# Designing a minibinder for a bacterial DUF3102 domain-containing protein

Target sequence: MEQTNKSKGSQHIEQLMQQLPPESERYQALATAKQFKSSWVELGEWLARISNSKQFSEWGFTSFEDYCTREIRIRRQTAEKLLLAFRFLERREPGLLERKAGHPLPDYRSVDLLRQADEEKHFSMAEYGELRQSVIEGESSHPSVAKQFRDMNHSHQPDQKTLHQYRNALMSAKRLSTSLQEIPDVPHGLSEAVEQLVGFLEEKQETRDAGHRTRNAGRGTRDAET

Starting binder: DIFGRLAGLDEDELADLRELLMEVFDFGFFDEASARLVDEIIRIVSSGPENASEQVNALLQRRYDAGDMDQDQVEEILETLEHWAQ

Predicted starting complex, target first:
């Protein structure tokens, strides 16, 4: 409702811009900062150019990361995502860079997830297509895209999701076991059962890590035995 | 509580969640107050109190009322936490 109004920081930028000539450098810097919150591509392009040319060395920085954190004042992870997302659009989605005004680009973080799906996680064409639909056509929020990416990555590697579930159960059981040891009137049989559960989960997780899965899933060994 | 499952996240998952929350703030421009807010949110959800969502909402509301966050930032943090709690 009323909370749909802009933050004080956003209002401050707009108030300053109203008082400045549009041709002034101060106006242009504020306009660029405002546009930067809405469009990240120009910074990503500059960072890619500076990284490639290594101009940061002439400015006294020992690395691109050092330049980004000390002069631009953005976190290393953000600078990397901006740069990689821009390069990805140039390579895989050049039509997005050619879009007319009024068609905002997707969030750079969501574009970086598309890049990871393609270059690092090796999603299938179908998986990539679904994620792309959400990011580019559906204009889904970054939290929604991140959840979709996380779920697809777990689904692509179901053994990893199962291992994660056992790890979580193990950590919860260990915390419970420790807490019960400090409660003097817990029946011994119950505290012992929890300790046995911890042992079971430890053995189950170790067995799955050691290759129990390779014996089950249509492997050569499986074909020869069970 | 809708954030209850976040208490089950391991260290690697909490680090990933922390990074997502940090990314809400101004294209990753570092701000010590924002980093402390994110760390406090992580502490709350990882400790798993019965009223975790109420505590997080109170933190965000204070920042919003002070003009230190806008509505989009508040909503993104909450949406991220909700998705991770599913």
């Amino acid at each position: 409702m009323e909370q749909t109004n802009k933050s004080k920081g956003s209002q401050h930028i707009e108030q300053l811009m109203q008082q400045l000539p549009p041709e002034s450098e101060r106006y242009q810097a504020l306009a660029t900062a405002k546009q930067f919150k809405s469009s990240w591509v120009e910074l990503g392009e500059w960072l890619a150019r500076i990284s490639n040319s290594k101009q940061f060395s002439e400015w006294g920085f020992t690395s691109f990361e050092d330049y980004c954190t000390r002069e631009i004042r953005i976190r290393r992870q953000t600078a990397e995502k901006l740069l990689l997302a821009f390069r990805f659009l140039e390579r895989r989605e050049p039509g997005l860079l050619e879009r007319k005004a009024g068609h905002p680009l997707p969030d750079y973080r969501s574009v970086d997830l598309l890049r990871q799906a393609d270059e690092e996680k090796h999603f299938s064409m179908a998986e990539y297509g679904e994620l792309r639909q959400s990011v580019i056509e559906g204009e889904s929020s970054h939290p929604s895209v991140a959840k979709q990416f996380r779920d697809m990555n777990h689904s692509h590697q179901p053994d990893q999701k199962t291992l994660h579930q056992y790890r979580n159960a193990l950590m919860s059981a260990k915390r419970l076991s420790t807490s019960l040891q400090e409660i003097p009137d817990v029946p011994h049989g119950l505290s012992e059962a929890v300790e046995q559960l911890v042992g079971f989960l430890e053995e189950k997780q170790e067995t799955r890590d050691a290759g129990h899965r390779t014996r089950n899933a249509g492997r050569g060994t499986r074909d020869a035995e069970t | 509580d809708i954030f209850g499952r976040l208490a089950g996240l391991d260290e690697d998952e909490l680090a990933d969640l922390r990074e997502l929350l940090m990314e809400v703030f101004d294209f990753g421009f570092f701000d010590e107050a924002s980093a402390r807010l994110v760390d406090e949110i992580i502490r709350i959800v990882s400790s798993g109190p019965e009223n975790a969502s109420e505590q997080v909402n109170a933190l965000l509301q204070r920042r919003y009322d002070a003009g230190d966050m806008d509505q989009d930032q508040v909503e993104e943090i909450l949406e991220t936490l909700e998705h991770w709690a599913q």

All structures here are computer models, and the binding effects are predicted from them rather than measured.

## E19D

What happens when binder Glu19 is shortened to aspartate?

Result: The predicted effect is negative. Glu19, in helix 2, forms a salt bridge with target Arg75 and rests against Gln77, whereas the variant has no reliable binding pose. Aspartate keeps the charge but may lack the reach.

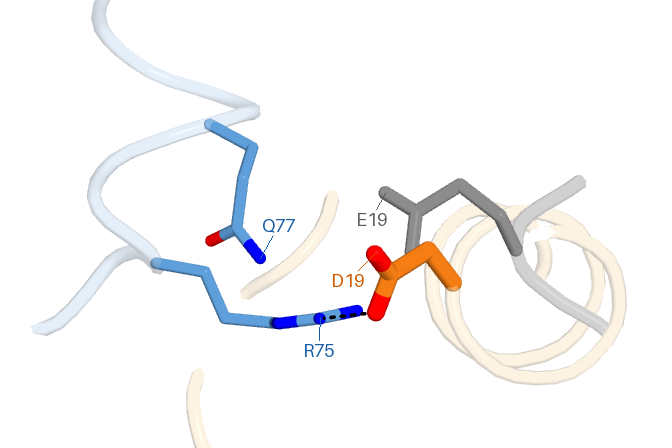
E19D beside target Arg75 and Gln77, with the old side chain gray, the new one orange and target residues blue. These views use one predicted model apiece and draw its polar contacts as dashes; the discussion ignores those that don't recur across predictions.

## E79D

How does the same shortening fare at binder Glu79?

Result: It is expected to hurt badly. From helix 5, Glu79 hydrogen-bonds to target Ser141 and lies against Pro143. The variant cannot be placed with confidence, suggesting that these contacts need glutamate's extra carbon.

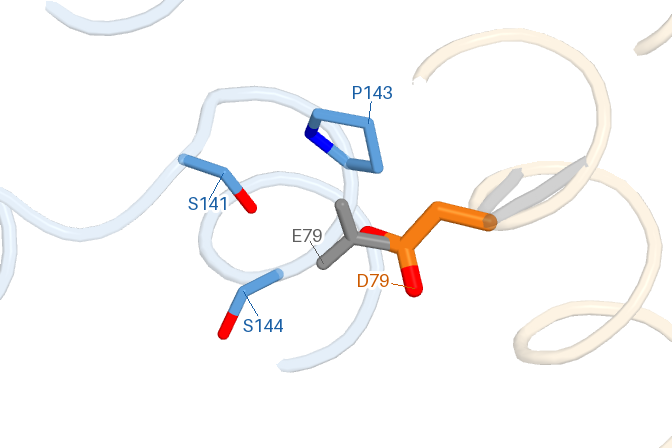
E79D with target Ser141, Pro143 and Ser144.

## E23Q

What if binder Glu23 becomes glutamine?

Result: This swap is expected to hurt. Glu23, in helix 2, touches target Lys81 and Arg109 and forms a salt bridge with the lysine. Glutamine is similar in size but neutral, so lost charge probably explains why no dependable pose emerges.

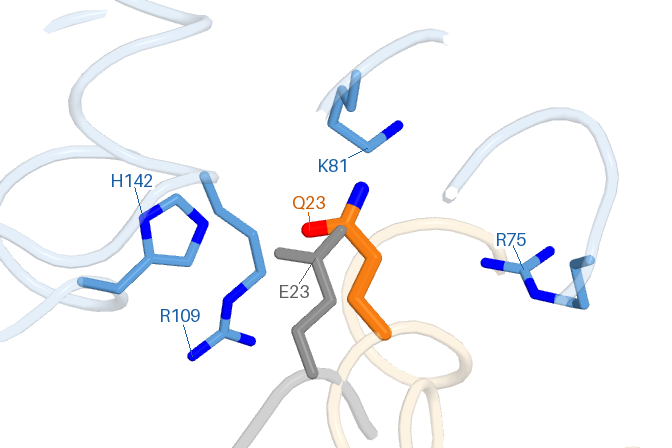
E23Q with target Arg75, Lys81, Arg109 and His142.

## E13D, E23K and F29H

How do these swaps fare together?

Result: Their predicted effect is negative, and the pose becomes uncertain. Before the swaps, binder Glu13 in helix 2 pairs with target Arg150 and hydrogen-bonds to His164, while the binder's loop residue Phe29 leans on target Ile74. Lysine at binder position 23 would face positive Lys81 and Arg109. Repulsion is plausible, but no swap can be blamed individually.

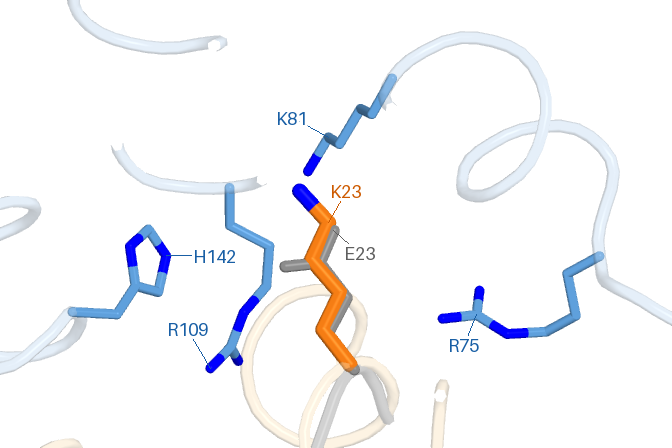
E23K with target Arg75, Lys81, Arg109 and His142.

## E76R

What does reversing the charge of binder Glu76 do?

Result: The predicted effect is strongly negative. Glu76, in helix 5, makes a salt bridge to target Arg109 and sits against Pro143. The variant has no trustworthy pose, probably because arginine replaces that attraction with repulsion.

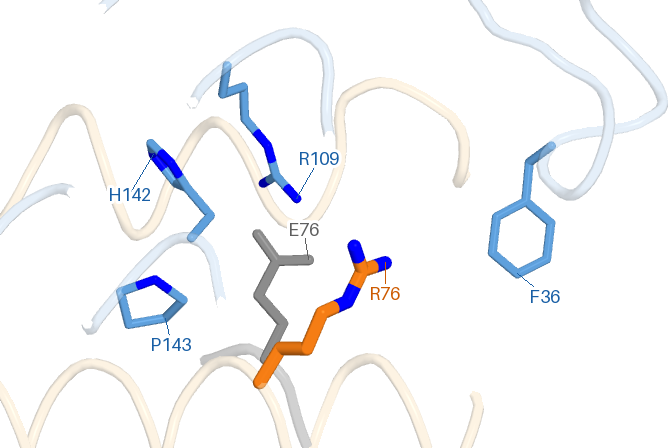
E76R with target Phe36, Arg109, His142 and Pro143.

## F27Q, D70Y and E76T

What follows from changing two binder loop residues along with Glu76?

Result: The combination is expected to hurt considerably, and no clear pose remains. Binder Phe27 lies against target Phe36, Lys37 and Tyr108, while binder Asp70 only grazes Lys37. The variant gives up both an aromatic ring and the charge that pairs with target Arg109, and either loss could matter.

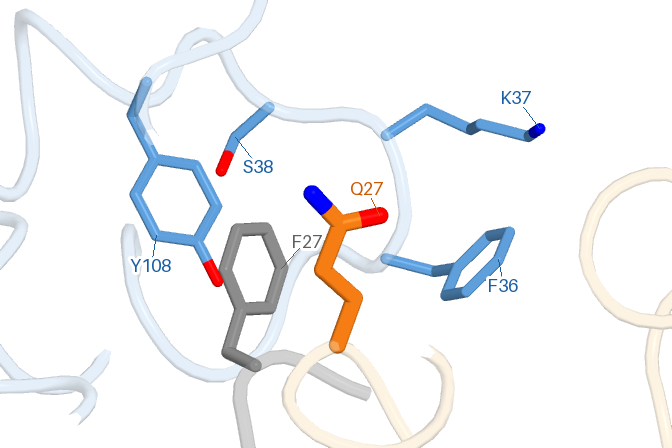
F27Q with target Phe36, Lys37, Ser38 and Tyr108.

## L20E

What if binder Leu20, in helix 2, becomes glutamate?

Result: The predicted effect is positive, making this the best design so far. Leucine hardly reaches target Arg109 and His142, whereas glutamate forms a salt bridge with Arg150. The pose shifts: binder Glu13 loses its bridge to Arg150 and its packing on His164, and binder Phe29 meets target Ile13. An acid seems better suited than a hydrocarbon to these basic surroundings.

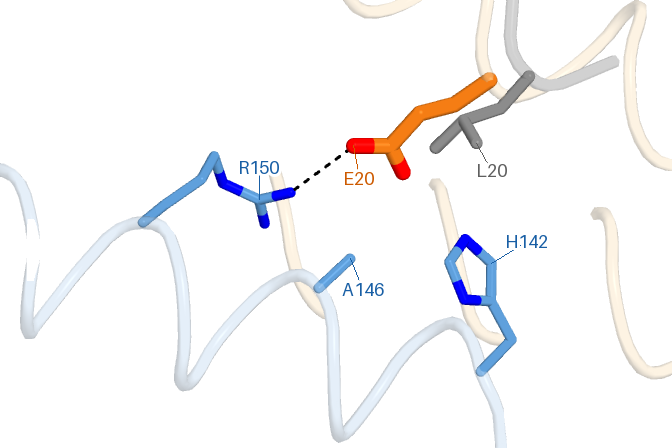
L20E with target His142, Ala146 and Arg150.

## D16L and E23D

How does the Glu20 design respond to these swaps in helix 2?

Result: They are expected to hurt. Binder position 16 has no lasting target contact with either residue. Binder Asp23 keeps glutamate's contacts with target Lys81 and Arg109 and adds a salt bridge to Arg75, while binder Phe27 gains contact with target Trp40. These contacts do not explain the decline.

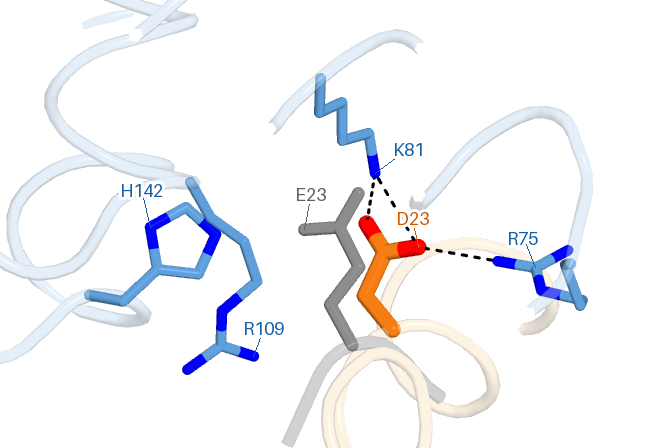
E23D with target Arg75, Lys81, Arg109 and His142.

## R5K and D26N

Do these chemically modest swaps matter?

Result: Their predicted effect is strongly negative, leaving the binder's placement unresolved. Binder Arg5, in helix 1, has no steady partner at this stage. The loop residue Asp26, however, forms a salt bridge with target Arg75 and a hydrogen bond with Thr78. Losing its charge is the likelier cause, though neither swap is tested alone.

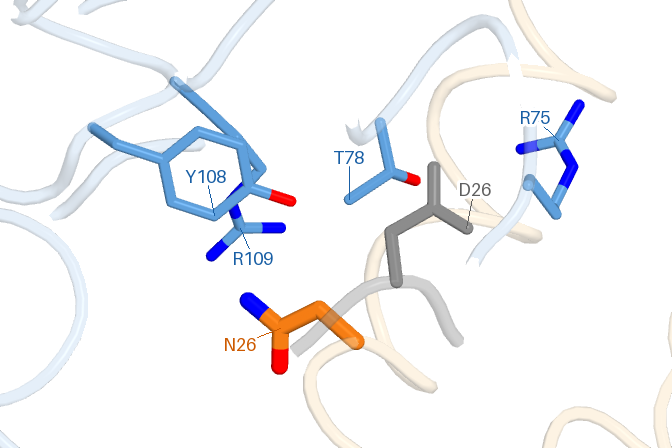
D26N with target Arg75, Thr78, Tyr108 and Arg109.

## G8Y

What happens when tyrosine replaces binder Gly8 in helix 1?

Result: The swap is expected to help and is carried forward. Glycine only brushes target Asn168, but Tyr8 packs against Met171 and makes a backbone hydrogen bond with Arg167. Binder Arg5 also engages Asn168 and Met171, although binder Phe29 leaves target Ile13. The ring probably gives methionine a nonpolar surface that glycine cannot offer.

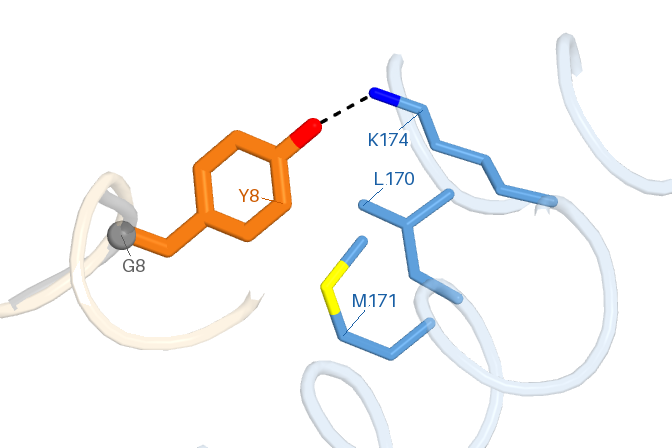
G8Y with target Leu170, Met171 and Lys174.

## E76I

Can isoleucine stand in for binder Glu76?

Result: It is expected to hurt severely. Isoleucine might cover target Pro143 but cannot form the salt bridge with Arg109, and no convincing pose is found. Since a neutral residue also fares poorly here, the acid itself appears important.

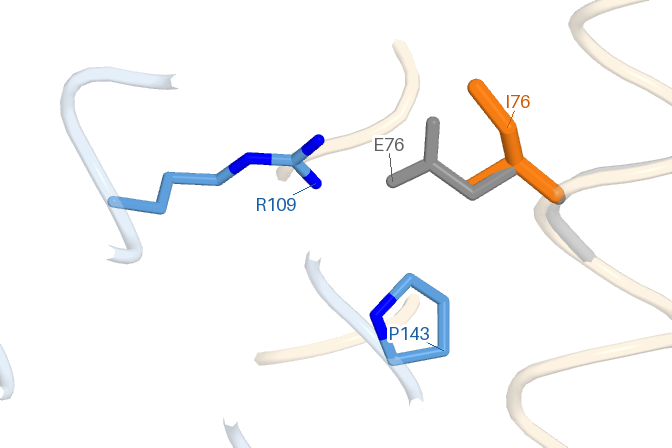
E76I with target Arg109 and Pro143.

## M22Q, F27D and Q86R

What comes of changing these binder positions together?

Result: The predicted effect is negative. In helix 2, Gln22 rests on target Arg75 just as methionine does. Asp27 loses phenylalanine's contact with target Tyr108, and the terminal Arg86 scarcely touches target Lys147, where glutamine packs. Binder Phe30 gains a backbone hydrogen bond with target Arg73. The lost packing may outweigh this, but the swaps cannot be separated.

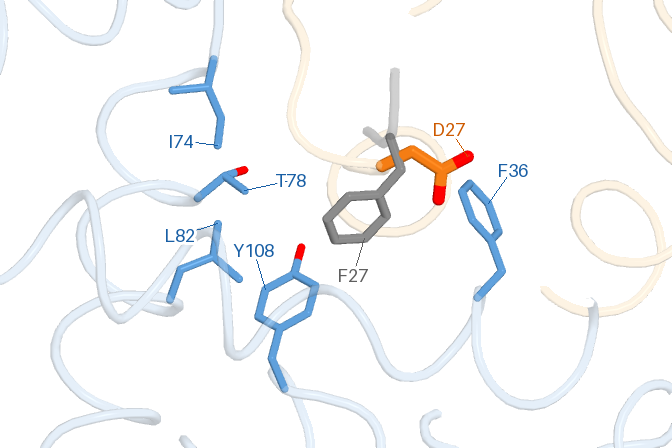
F27D with target Phe36, Ile74, Thr78, Leu82 and Tyr108.

## E11R and V74A

What do these swaps in binder helices 2 and 5 do?

Result: Together they are expected to help, and both are kept. Neither position touches the target consistently, before or after, and binder Glu23 loses its packing against target Lys81. The contacts offer no explanation for the gain.

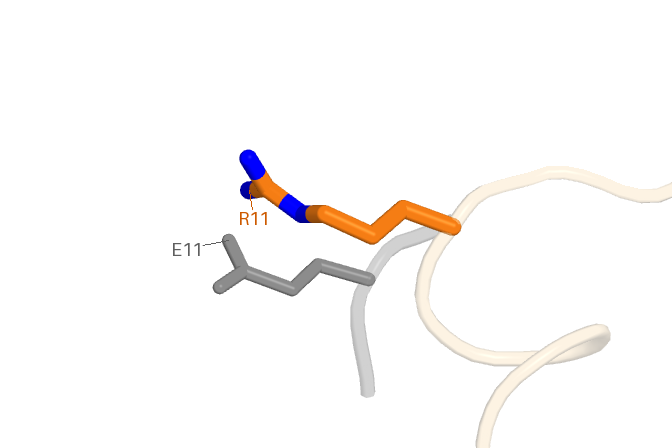
E11R, with no target residue near enough to draw.

## H83L

What if binder His83, in helix 5, becomes leucine?

Result: The predicted effect is neutral, so the swap is not adopted. Both side chains lie against target Pro143, Ser144 and Lys147, suggesting that either can supply the packing. Elsewhere, binder Glu23 and Asp26 gain packing on target Lys81 and Thr78, respectively, with no net benefit.

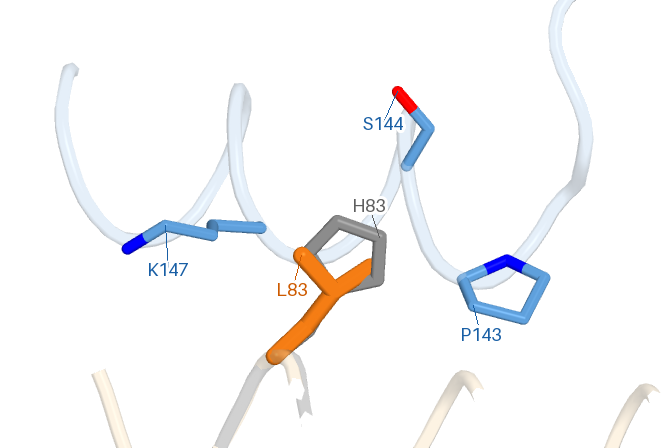
H83L with target Pro143, Ser144 and Lys147.

## G28P, E54Q and H83L

How does H83L fare alongside G28P and E54Q?

Result: The predicted effect is positive, and all three join the best design so far. Binder Pro28, like the glycine it replaces, only skims the target, and position 54 in helix 4 makes no stable contact. Binder Leu83 touches target Pro143 and Lys147, while binder Asp26 and Phe27 gain packing on target Thr78 and Leu43. As H83L alone is neutral, the gain probably involves the other swaps. Proline may stiffen the loop, but that is untested.

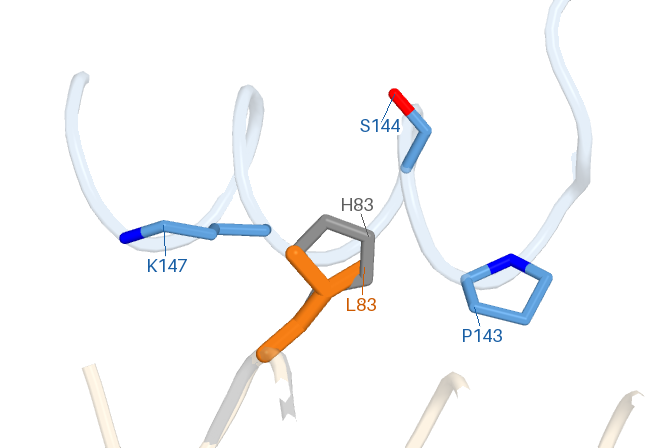
H83L with target Pro143, Ser144 and Lys147.

## S53G

What does glycine do in place of binder Ser53 in helix 4?

Result: It is expected to make little difference and is not retained. Neither residue holds a target contact. Binder Phe27 trades target Trp40 for Thr78 and Tyr108, and binder Phe29 meets target Ser7.

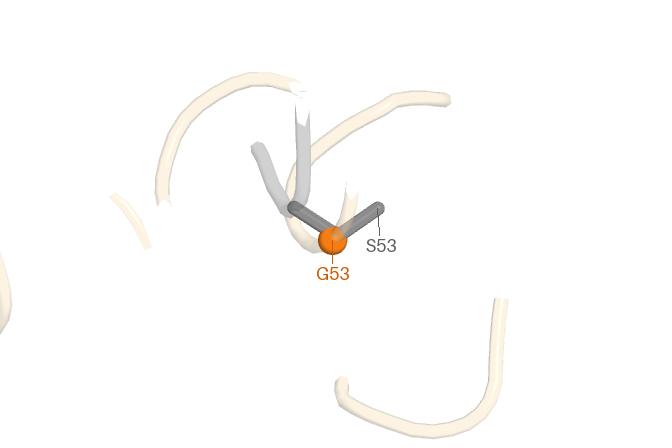
S53G, with no target residue close enough to show.

## The final design

The best design overall carries G8Y, E11R, L20E, G28P, E54Q, V74A and H83L. Its interface is modelled with confidence, and its predicted binding is far better than the starting binder's.

Final sequence: DIFGRLAYLDRDELADLREELMEVFDFPFFDEASARLVDEIIRIVSSGPENASQQVNALLQRRYDAGDMDQDQAEEILETLELWAQ

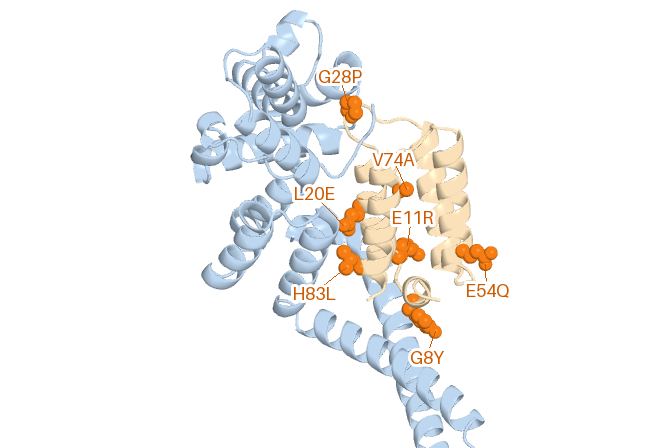
The final complex, with the target pale blue, the binder pale orange and side chains that differ from the start as orange spheres.

## What this target wants

The predictions favor acids facing the target's basic residues. Binder Glu19 and Asp26 pair with Arg75, Glu20 with Arg150, Glu23 with Lys81, Glu76 with Arg109, and Glu13 with Arg167. Binder Glu79 adds a hydrogen bond to target Ser141.

Large nonpolar side chains supply much of the packing. Binder Tyr8 meets target Met171, Phe27 meets Trp40, Leu43 and Leu82, Met22 and Phe30 meet Arg75, and Trp84 meets Arg150. Binder position 83 accepts histidine or leucine.

The predictions argue against shortening binder Glu19 or Glu79, and against removing or reversing the charge at 23 or 76. Replacing Asp26 or Phe27 also looks risky, though that evidence comes only from combined swaps.